The starting design is a 76-residue helical minibinder that rests mainly on its third helix, laid against an acid-rich helix of the target, a putative bacterial nucleotidyltransferase. Every structure and binding outcome described here is computed, not measured.

Target sequence: MEYLTAAEKAALAELREELRKMLGDRLVGLYLYGSKARGDYGAGSDVDVAVIVKGLTGNLKKAVFDKAADIELERDLCLSTLVLSEEQFELLKRRERRIGLDIEREGVSLL

Starting binder: MLLEVIMRLMIAIAKVVKMGSSKDEIYEIIKDFNKDEIREAYRALKHLKEERLFGSEEGIKKAKKILKAIRRRRNR

Co-folded model of the target and the binder:
């Protein structure tokens, strides 16, 4: 969180609260990752957020994307949202895929 | 201002599709969108981007179809 602007922090707080309302117990992970988590960001860097959802469906995935899009437009910033099922996230970690490791090693939980 | 938001929408579209010769057509579709139409368009294009349809002929066709449908509702 230390590398985020006040506007970015407010956007992530709004995203967190909207996702808690929409998903309830299905929201099992919400992580800031990437350059803003590491501190090696450049001008215009996206805020990278991973959303882990129990029982993810196409409709839920669309709803998460819609919420992120609304916040981006309202607050004039860029959110890159990665939406995964719990099973997909565990597979990325087990297979030692780069993005799963980045979230596990460098991710900051927003929950 | 609506003009600034329309320019951000054009930038977002450019990231999703190669507009090429379609650039003028797409601008003519969206230039008069109101706030609600812009929000609906932005959501749809973000969904296309997240589904990795950007840069494809299918993605271009879907983007135009979505934008024209939003405009059609306004013209009623």

Along the binder's helix 3, Ile38, Arg39, Tyr42, Arg43, Lys46, His47 and Glu50 meet the target between its Lys62 and Leu73. From the binder's helix 1, Arg8 reaches target Leu73 and Asp76. Mutations are always in the binder, and target residues are marked as such.

Lys46 lies against target Ala68, Ala69 and Glu72, forming a salt bridge with that glutamate and a hydrogen bond to the backbone of target Leu79. Imagine a mutant differing only by p.Lys46Met: how would its modelled affinity compare?

Prediction: Lower, and no reliable binding position emerges. Methionine is similarly long but lacks the charged amino group, which suggests that the polar tip matters.

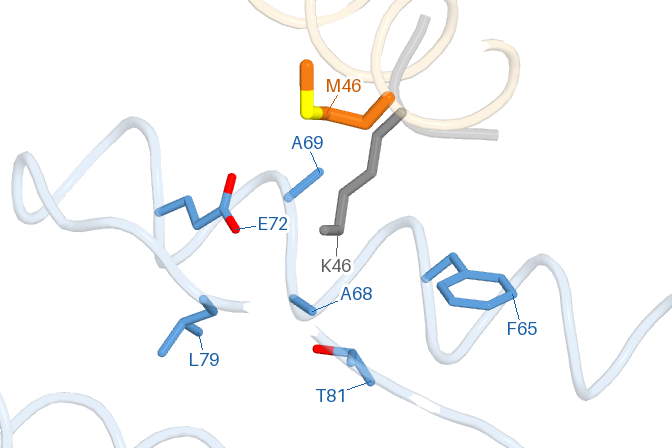
p.Lys46Met near target Glu72 and Leu79, with the old side chain gray, the new one orange and target residues blue. Only one of the repeated predictions is pictured each time, with dashes for its possible hydrogen bonds; only those that persist from model to model count as bonds in the text.

His47 rests on target Lys62 and Phe65. May I ask whether p.His47Tyr is bad news for predicted binding?

Prediction: No, it is good news, and this mutant becomes the best design so far. Tyrosine keeps the same partners, while the binder's Lys46 and Glu50 gain hydrogen bonds to target Thr81. The larger ring probably covers the target's phenylalanine and lysine stem better, settling this end of the helix.

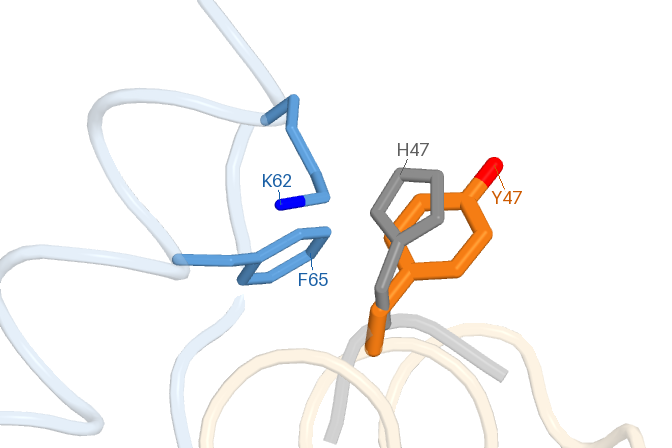
p.His47Tyr beside target Lys62 and Phe65.

Glu50 touches target Phe65 and Thr81 and hydrogen-bonds to that threonine's backbone, though it sits near the like-charged target Glu72. Would p.Glu50Asp be a step backward?

Prediction: Yes, binding worsens. Aspartate keeps the hydrogen bond and the contact with target Phe65 but no longer nestles against target Thr81. In this arrangement, it may be a little too short.

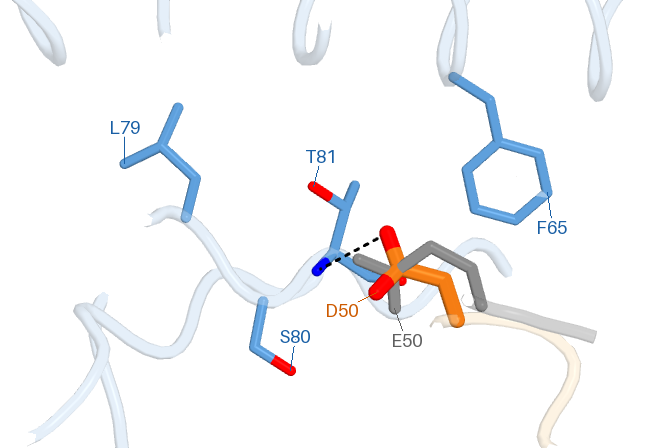
p.Glu50Asp with target Phe65, Ser80 and Thr81.

Ile38 touches target Leu73, Lys46 and Glu50 both bond to target Thr81, and Glu51 pairs with target Lys61. Is a mutant combining p.Ile38Met, p.Lys46Tyr, p.Glu50Lys and p.Glu51Ala expected to be stronger or weaker than the best design so far?

Prediction: Much weaker, with no dependable placement on the target. The charges behind the salt bridges at positions 46 and 51 are gone, although no single mutation can be blamed.

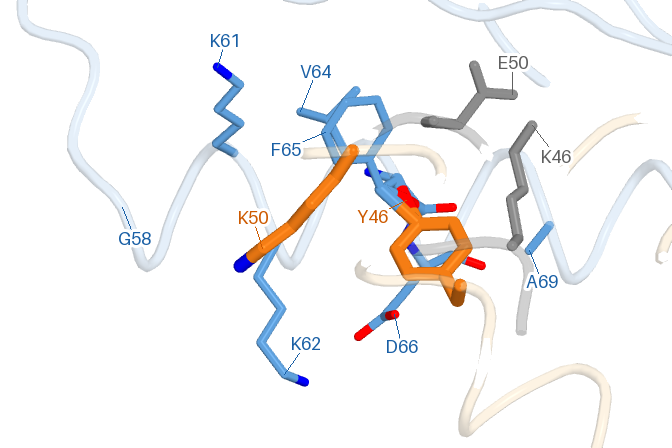
p.Lys46Tyr and p.Glu50Lys near target Lys61, Phe65 and Ala69.

Ile38 makes a hydrophobic contact with target Leu73. Does p.Ile38Leu alone bring stronger modelled binding?

Prediction: No, binding weakens greatly, and the binder's position becomes uncertain. Leucine is equally large and greasy but branches farther from the backbone, so shape may matter here, either against the target or within the binder.

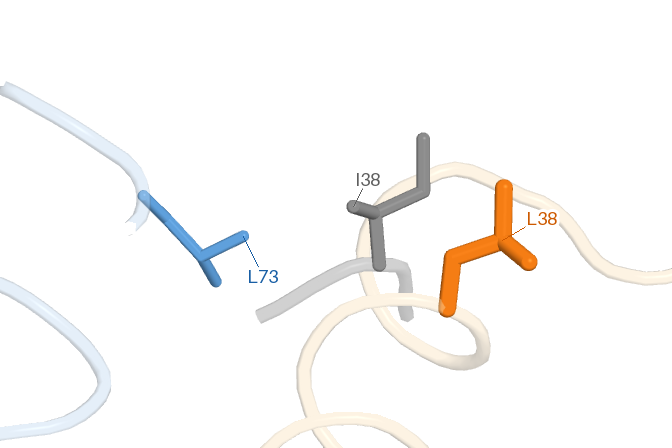
p.Ile38Leu beside target Leu73.

Arg8 now only grazes target Leu73, and Lys15 brushes target Cys78. Tyr42 covers target Ala69, Glu72 and Leu73 and hydrogen-bonds to the glutamate that also pairs with Lys46. Briefly, what do p.Arg8Gln, p.Lys15Arg, p.Tyr42Phe and p.Lys46Arg together do to binding?

Prediction: They impair it severely, leaving no trustworthy complex. Losing the tyrosine hydroxyl and enlarging the lysine's tip could both disturb the grip on target Glu72, but their effects are not separated.

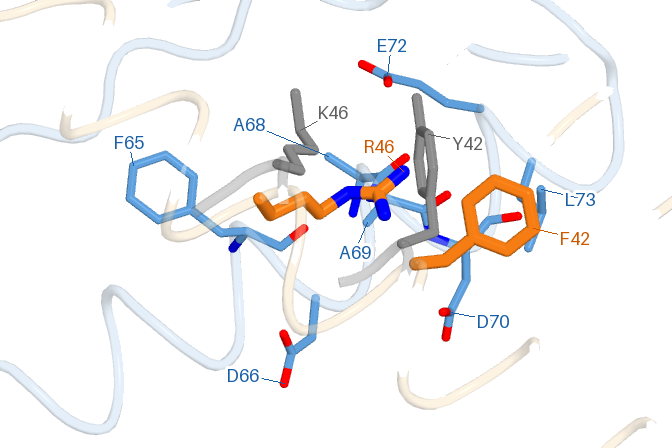
p.Lys46Arg and p.Tyr42Phe near target Ala69, Glu72 and Leu73, with the mutant laid onto the earlier design's pose.

Asn75, in helix 4, has no lasting contact with the target. Picture the best design so far with only p.Asn75Arg added: how would its computed affinity compare?

Prediction: Roughly unchanged, so the mutation is not kept. Arginine finds no steady partner either, presumably because the target is out of reach in this orientation.

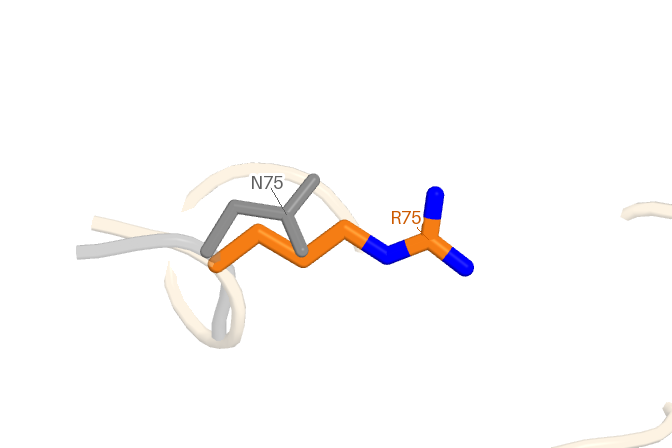
p.Asn75Arg, with no target residue close enough to be drawn.

Asp24 and Leu48 make no steady target contact, Arg43 forms salt bridges with target Asp66 and Asp70, and Glu50 bonds to target Thr81. Would you say that combining p.Asp24Glu, p.Arg43Tyr, p.Leu48Tyr and p.Glu50Asp is bad news for binding?

Prediction: Yes, very bad news, and no convincing docking remains. Tyrosine cannot balance the target's aspartates as arginine does. That is one plausible cause, though p.Glu50Asp is already unfavorable alone.

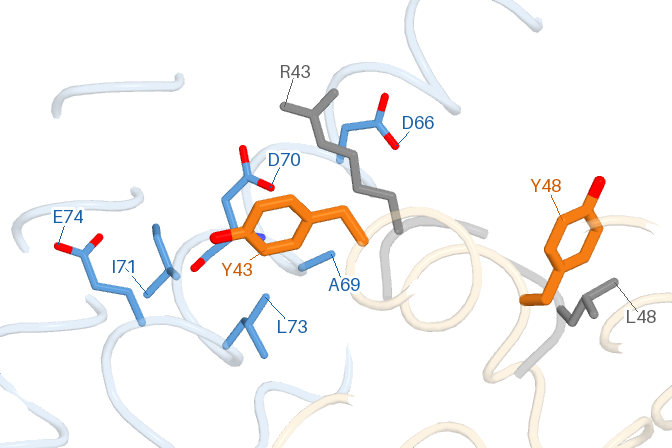
p.Arg43Tyr and p.Leu48Tyr near target Asp66 and Asp70, with the mutant laid onto the earlier design's pose.

Arg72, in helix 4, does not steadily touch the target. Would p.Arg72Lys set this binder back?

Prediction: No, it is more like standing still, and arginine stays. Lysine keeps the charge and also remains clear of the target, which probably explains the indifference.

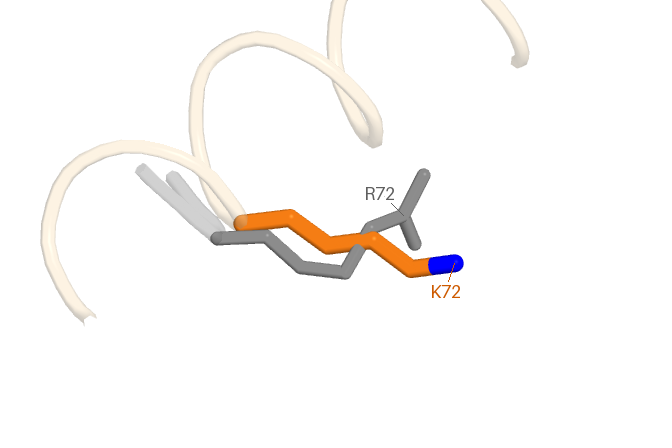
p.Arg72Lys, with no target residue near enough to show.

Arg8 skims target Leu73, Ile38 leans on it, Arg39 touches target Asp70, and Glu50 meets target Phe65 and Thr81. With p.Arg8Ser, p.Ile38Phe, p.Arg39Glu and p.Glu50Gly, is the modelled binder stronger or weaker?

Prediction: Far weaker, and it cannot be placed with confidence. Possible causes include an acid facing target Asp70, a bulky ring at the sensitive position 38, and a glycine that drops side-chain contacts and loosens the helix.

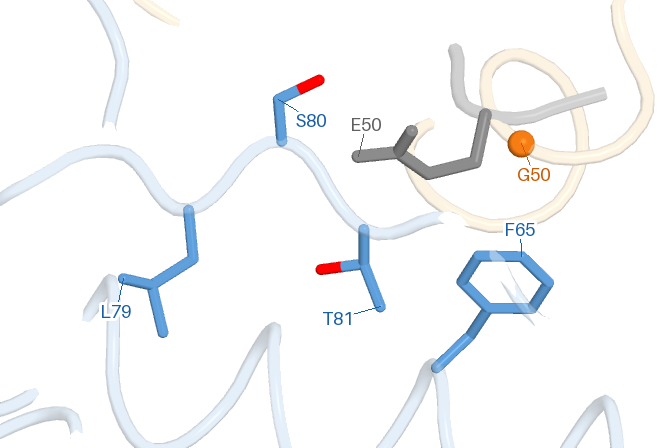
p.Glu50Gly near target Phe65 and Thr81.

Lys15 is at the fringe by target Cys78, Arg39 lies on target Asp70, and Lys46 and Glu50 share target Thr81. Do p.Lys15Gln, p.Arg39Gln, p.Lys46Arg and p.Glu50Gln together strengthen predicted binding?

Prediction: No, it weakens sharply, with no well-defined complex. Arginine preserves the charge at position 46 but may not fit lysine's niche; the accompanying losses of charge could equally be responsible.

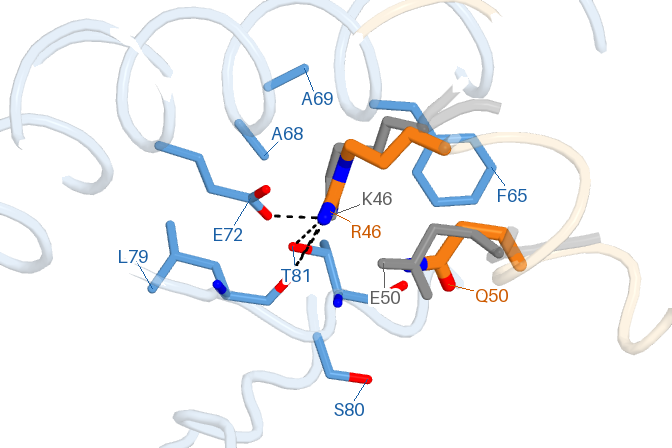
p.Lys46Arg and p.Glu50Gln near target Phe65, Glu72 and Thr81.

Arg43 lies over target Asp66 and Ala69 and pairs with target Asp66 and Asp70. In short, what does p.Arg43Pro do to binding?

Prediction: It impairs it greatly, and the docking becomes unreliable. Proline removes the positive charge and cannot donate a helical backbone hydrogen bond, so it probably both erases the salt bridges and distorts helix 3.

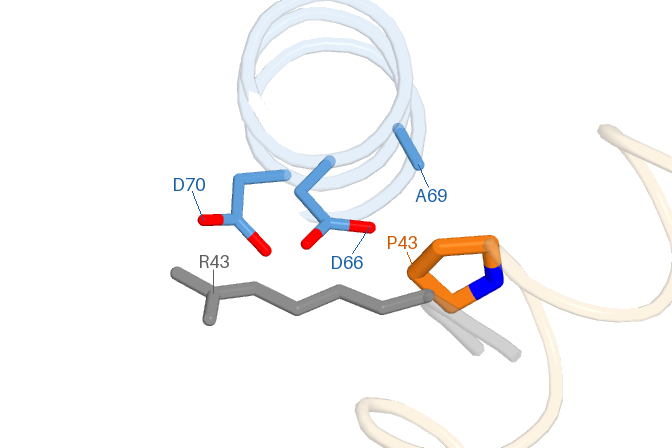
p.Arg43Pro facing target Asp66, Ala69 and Asp70.

Lys15 makes only glancing contact with target Cys78. Suppose p.Lys15Met is the sole difference from the best design so far: how would the expected affinity compare?

Prediction: Lower, with no credible bound arrangement. So faint a contact does not explain the drop, though the lysine's charge might help at a distance near this acidic surface.

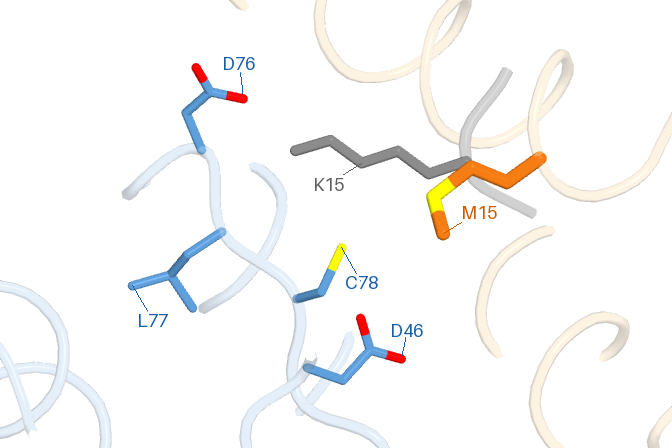
p.Lys15Met near target Asp46, Asp76 and Cys78, with the mutant laid onto the earlier design's pose.

Glu51 forms a salt bridge with target Lys61. If I may ask, is p.Glu51Gln bad news for binding?

Prediction: Yes, it is. Glutamine has no steady target contact, and the binder's Lys46 loses its packing on target Ala68 and Glu72 and its hydrogen bond to target Thr81. As the shape hardly changes, the negative charge seems to be what anchors this end of the helix.

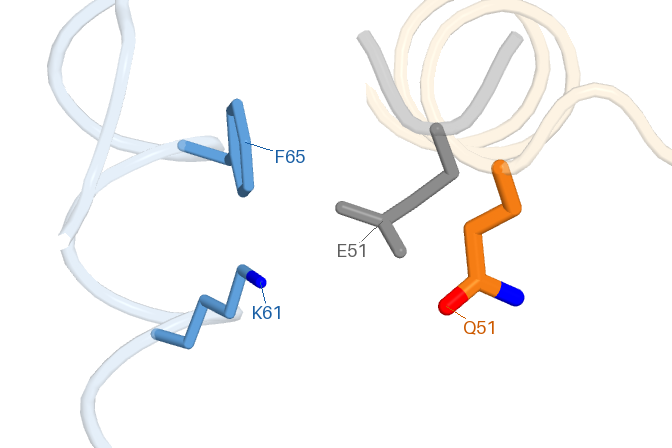
p.Glu51Gln with target Lys61 and Phe65.

Lys46 crosses target Ala68 and Ala69 and makes polar links to target Glu72, Leu79 and Thr81. Would p.Lys46Phe be a step backward?

Prediction: Yes, binding worsens. The ring lies against target Phe65, Ala68, Ala69 and Glu72, and the binder's Arg8 settles onto target Leu73, but the lysine's polar links vanish. As with methionine, hydrophobic bulk appears unable to replace the amino group.

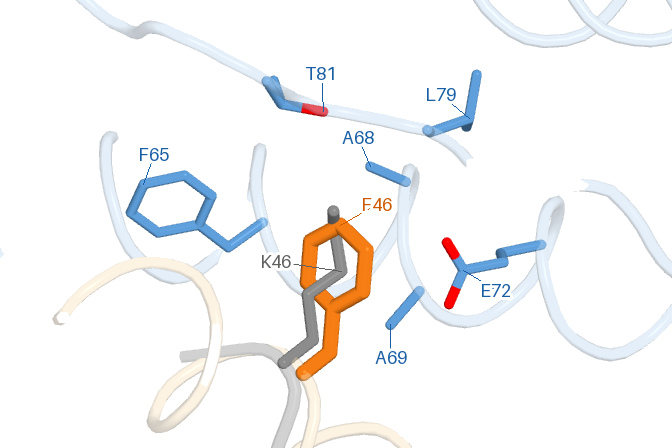
p.Lys46Phe among target Phe65, Ala68, Ala69 and Glu72.

Glu50 touches target Phe65 and Thr81, while the binder's Ala69, Arg74 and Asn75, in helix 4, have no steady target partners. Is a mutant with p.Glu50Asp, p.Ala69Val, p.Arg74Tyr and p.Asn75Arg predicted to be stronger or weaker than the best design so far?

Prediction: Much stronger, and it becomes the best design so far, with all four mutations carried forward. The binder shifts and helix 4 joins the interface. Tyr74 rests on target Leu73 and Glu74, hydrogen-bonding to the latter, while Arg75 bonds to the backbone of target Glu74 and touches target Asp76. The binder's Lys64 now pairs with target Asp46, and its Arg71 meets target Leu73 and Asp76. Asp50 keeps the glutamate's contacts and adds target Ser80; Val69 stays off the target.

The broader interface probably explains the gain. Alone, p.Glu50Asp is unfavorable and p.Asn75Arg neutral, so their value seems to depend on context. Tyr74 is a tempting explanation, but it is not tested by itself.

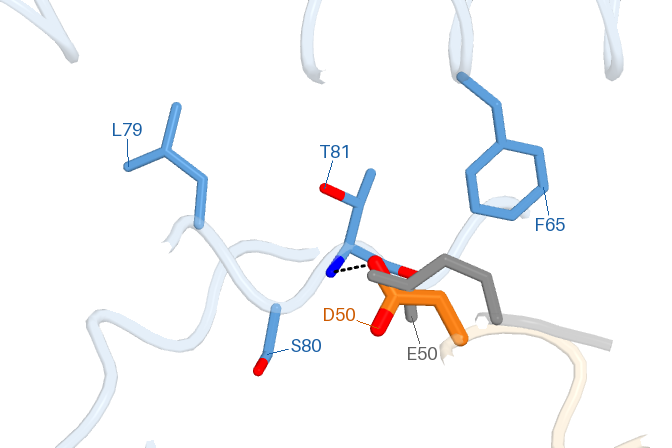
p.Glu50Asp beside target Phe65, Ser80 and Thr81.

Tyr47 covers target Lys62 and Phe65, and Lys49 grazes target Cys78 and Ser80. The binder's Arg72 now pairs with target Asp76, and its Tyr74 holds target Leu73 and Glu74. Do p.Tyr47Phe, p.Lys49Arg, p.Arg72Phe and p.Tyr74His bring stronger modelled binding?

Prediction: No, it weakens greatly. Phe47 keeps its partners, Arg49 pairs with target Glu72, and Arg8 regains its hold on target Leu73 and Asp76. However, Phe72 and His74 have no steady target contact, Lys64 loses its salt bridge, and Arg71 loses packing. The retreat of helix 4 likely outweighs the gains.

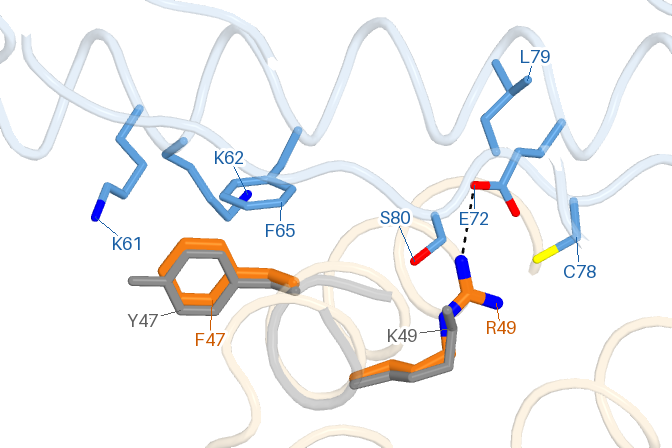
p.Tyr47Phe and p.Lys49Arg near target Lys62, Phe65 and Glu72.

Arg39 touches target Asp70 and Leu73, Asp50 bonds to target Thr81, and Glu51 pairs with target Lys61. Arg71 spreads over target Glu72, Leu73 and Leu77 and pairs with target Asp76. Briefly, how do p.Arg39Gln, p.Asp50Val, p.Glu51Asp and p.Arg71Tyr affect binding?

Prediction: They impair it heavily. The binder shifts, Val50 and Asp51 lose steady contact, and Gln39 keeps only target Asp70. Tyr71 touches target Leu73 and bonds to target Glu74, while the binder's Tyr74 loses those same interactions and its Lys64 parts from target Asp46. New contacts from Lys46 to target Phe65 and from Lys68 to the backbone of target Leu77 apparently cannot offset weakened anchors on both helices.

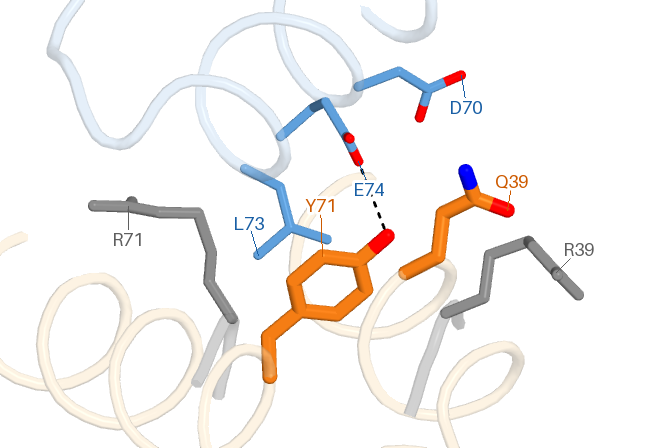
p.Arg71Tyr and p.Arg39Gln near target Asp70, Leu73 and Glu74, with the old binder laid onto the new pose.

The best design overall carries p.His47Tyr, p.Glu50Asp, p.Ala69Val, p.Arg74Tyr and p.Asn75Arg. It is predicted to bind far better than the start, with a confidently modelled interface.

Final binder: MLLEVIMRLMIAIAKVVKMGSSKDEIYEIIKDFNKDEIREAYRALKYLKDERLFGSEEGIKKAKKILKVIRRRYRR

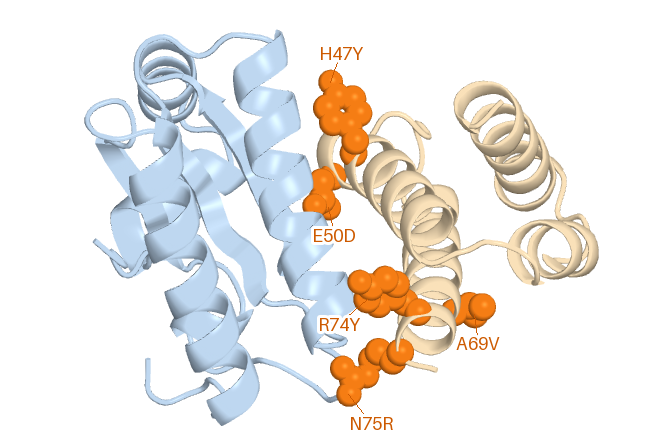
The whole final complex, with the target pale blue, the binder pale orange and side chains that differ from the start as orange spheres.

For this target, the predictions favor a helix 3 that matches charges and covers the hydrophobic patches between them. On the positive side, Lys46 reaches target Glu72, Leu79 and Thr81, and Arg43 meets target Asp66 and Asp70. On the negative side, Glu51 pairs with target Lys61, and an acid at position 50 sits by target Thr81, its preferred length depending on context. Ile38, Arg39 and Tyr42 gather around target Leu73, with Tyr42 also bonding to target Glu72, while Tyr47 covers target Lys62 and Phe65.

They also favor bringing in helix 4, with tyrosine at 74 against target Leu73 and Glu74, arginines at 71, 72 and 75 around target Asp76, and Lys64 by target Asp46, although this evidence comes from combined mutations. They disfavor hydrophobic replacements for Lys46 or Lys15, proline at 43, neutralizing Glu51, and even the mild-looking exchange of Ile38 for leucine.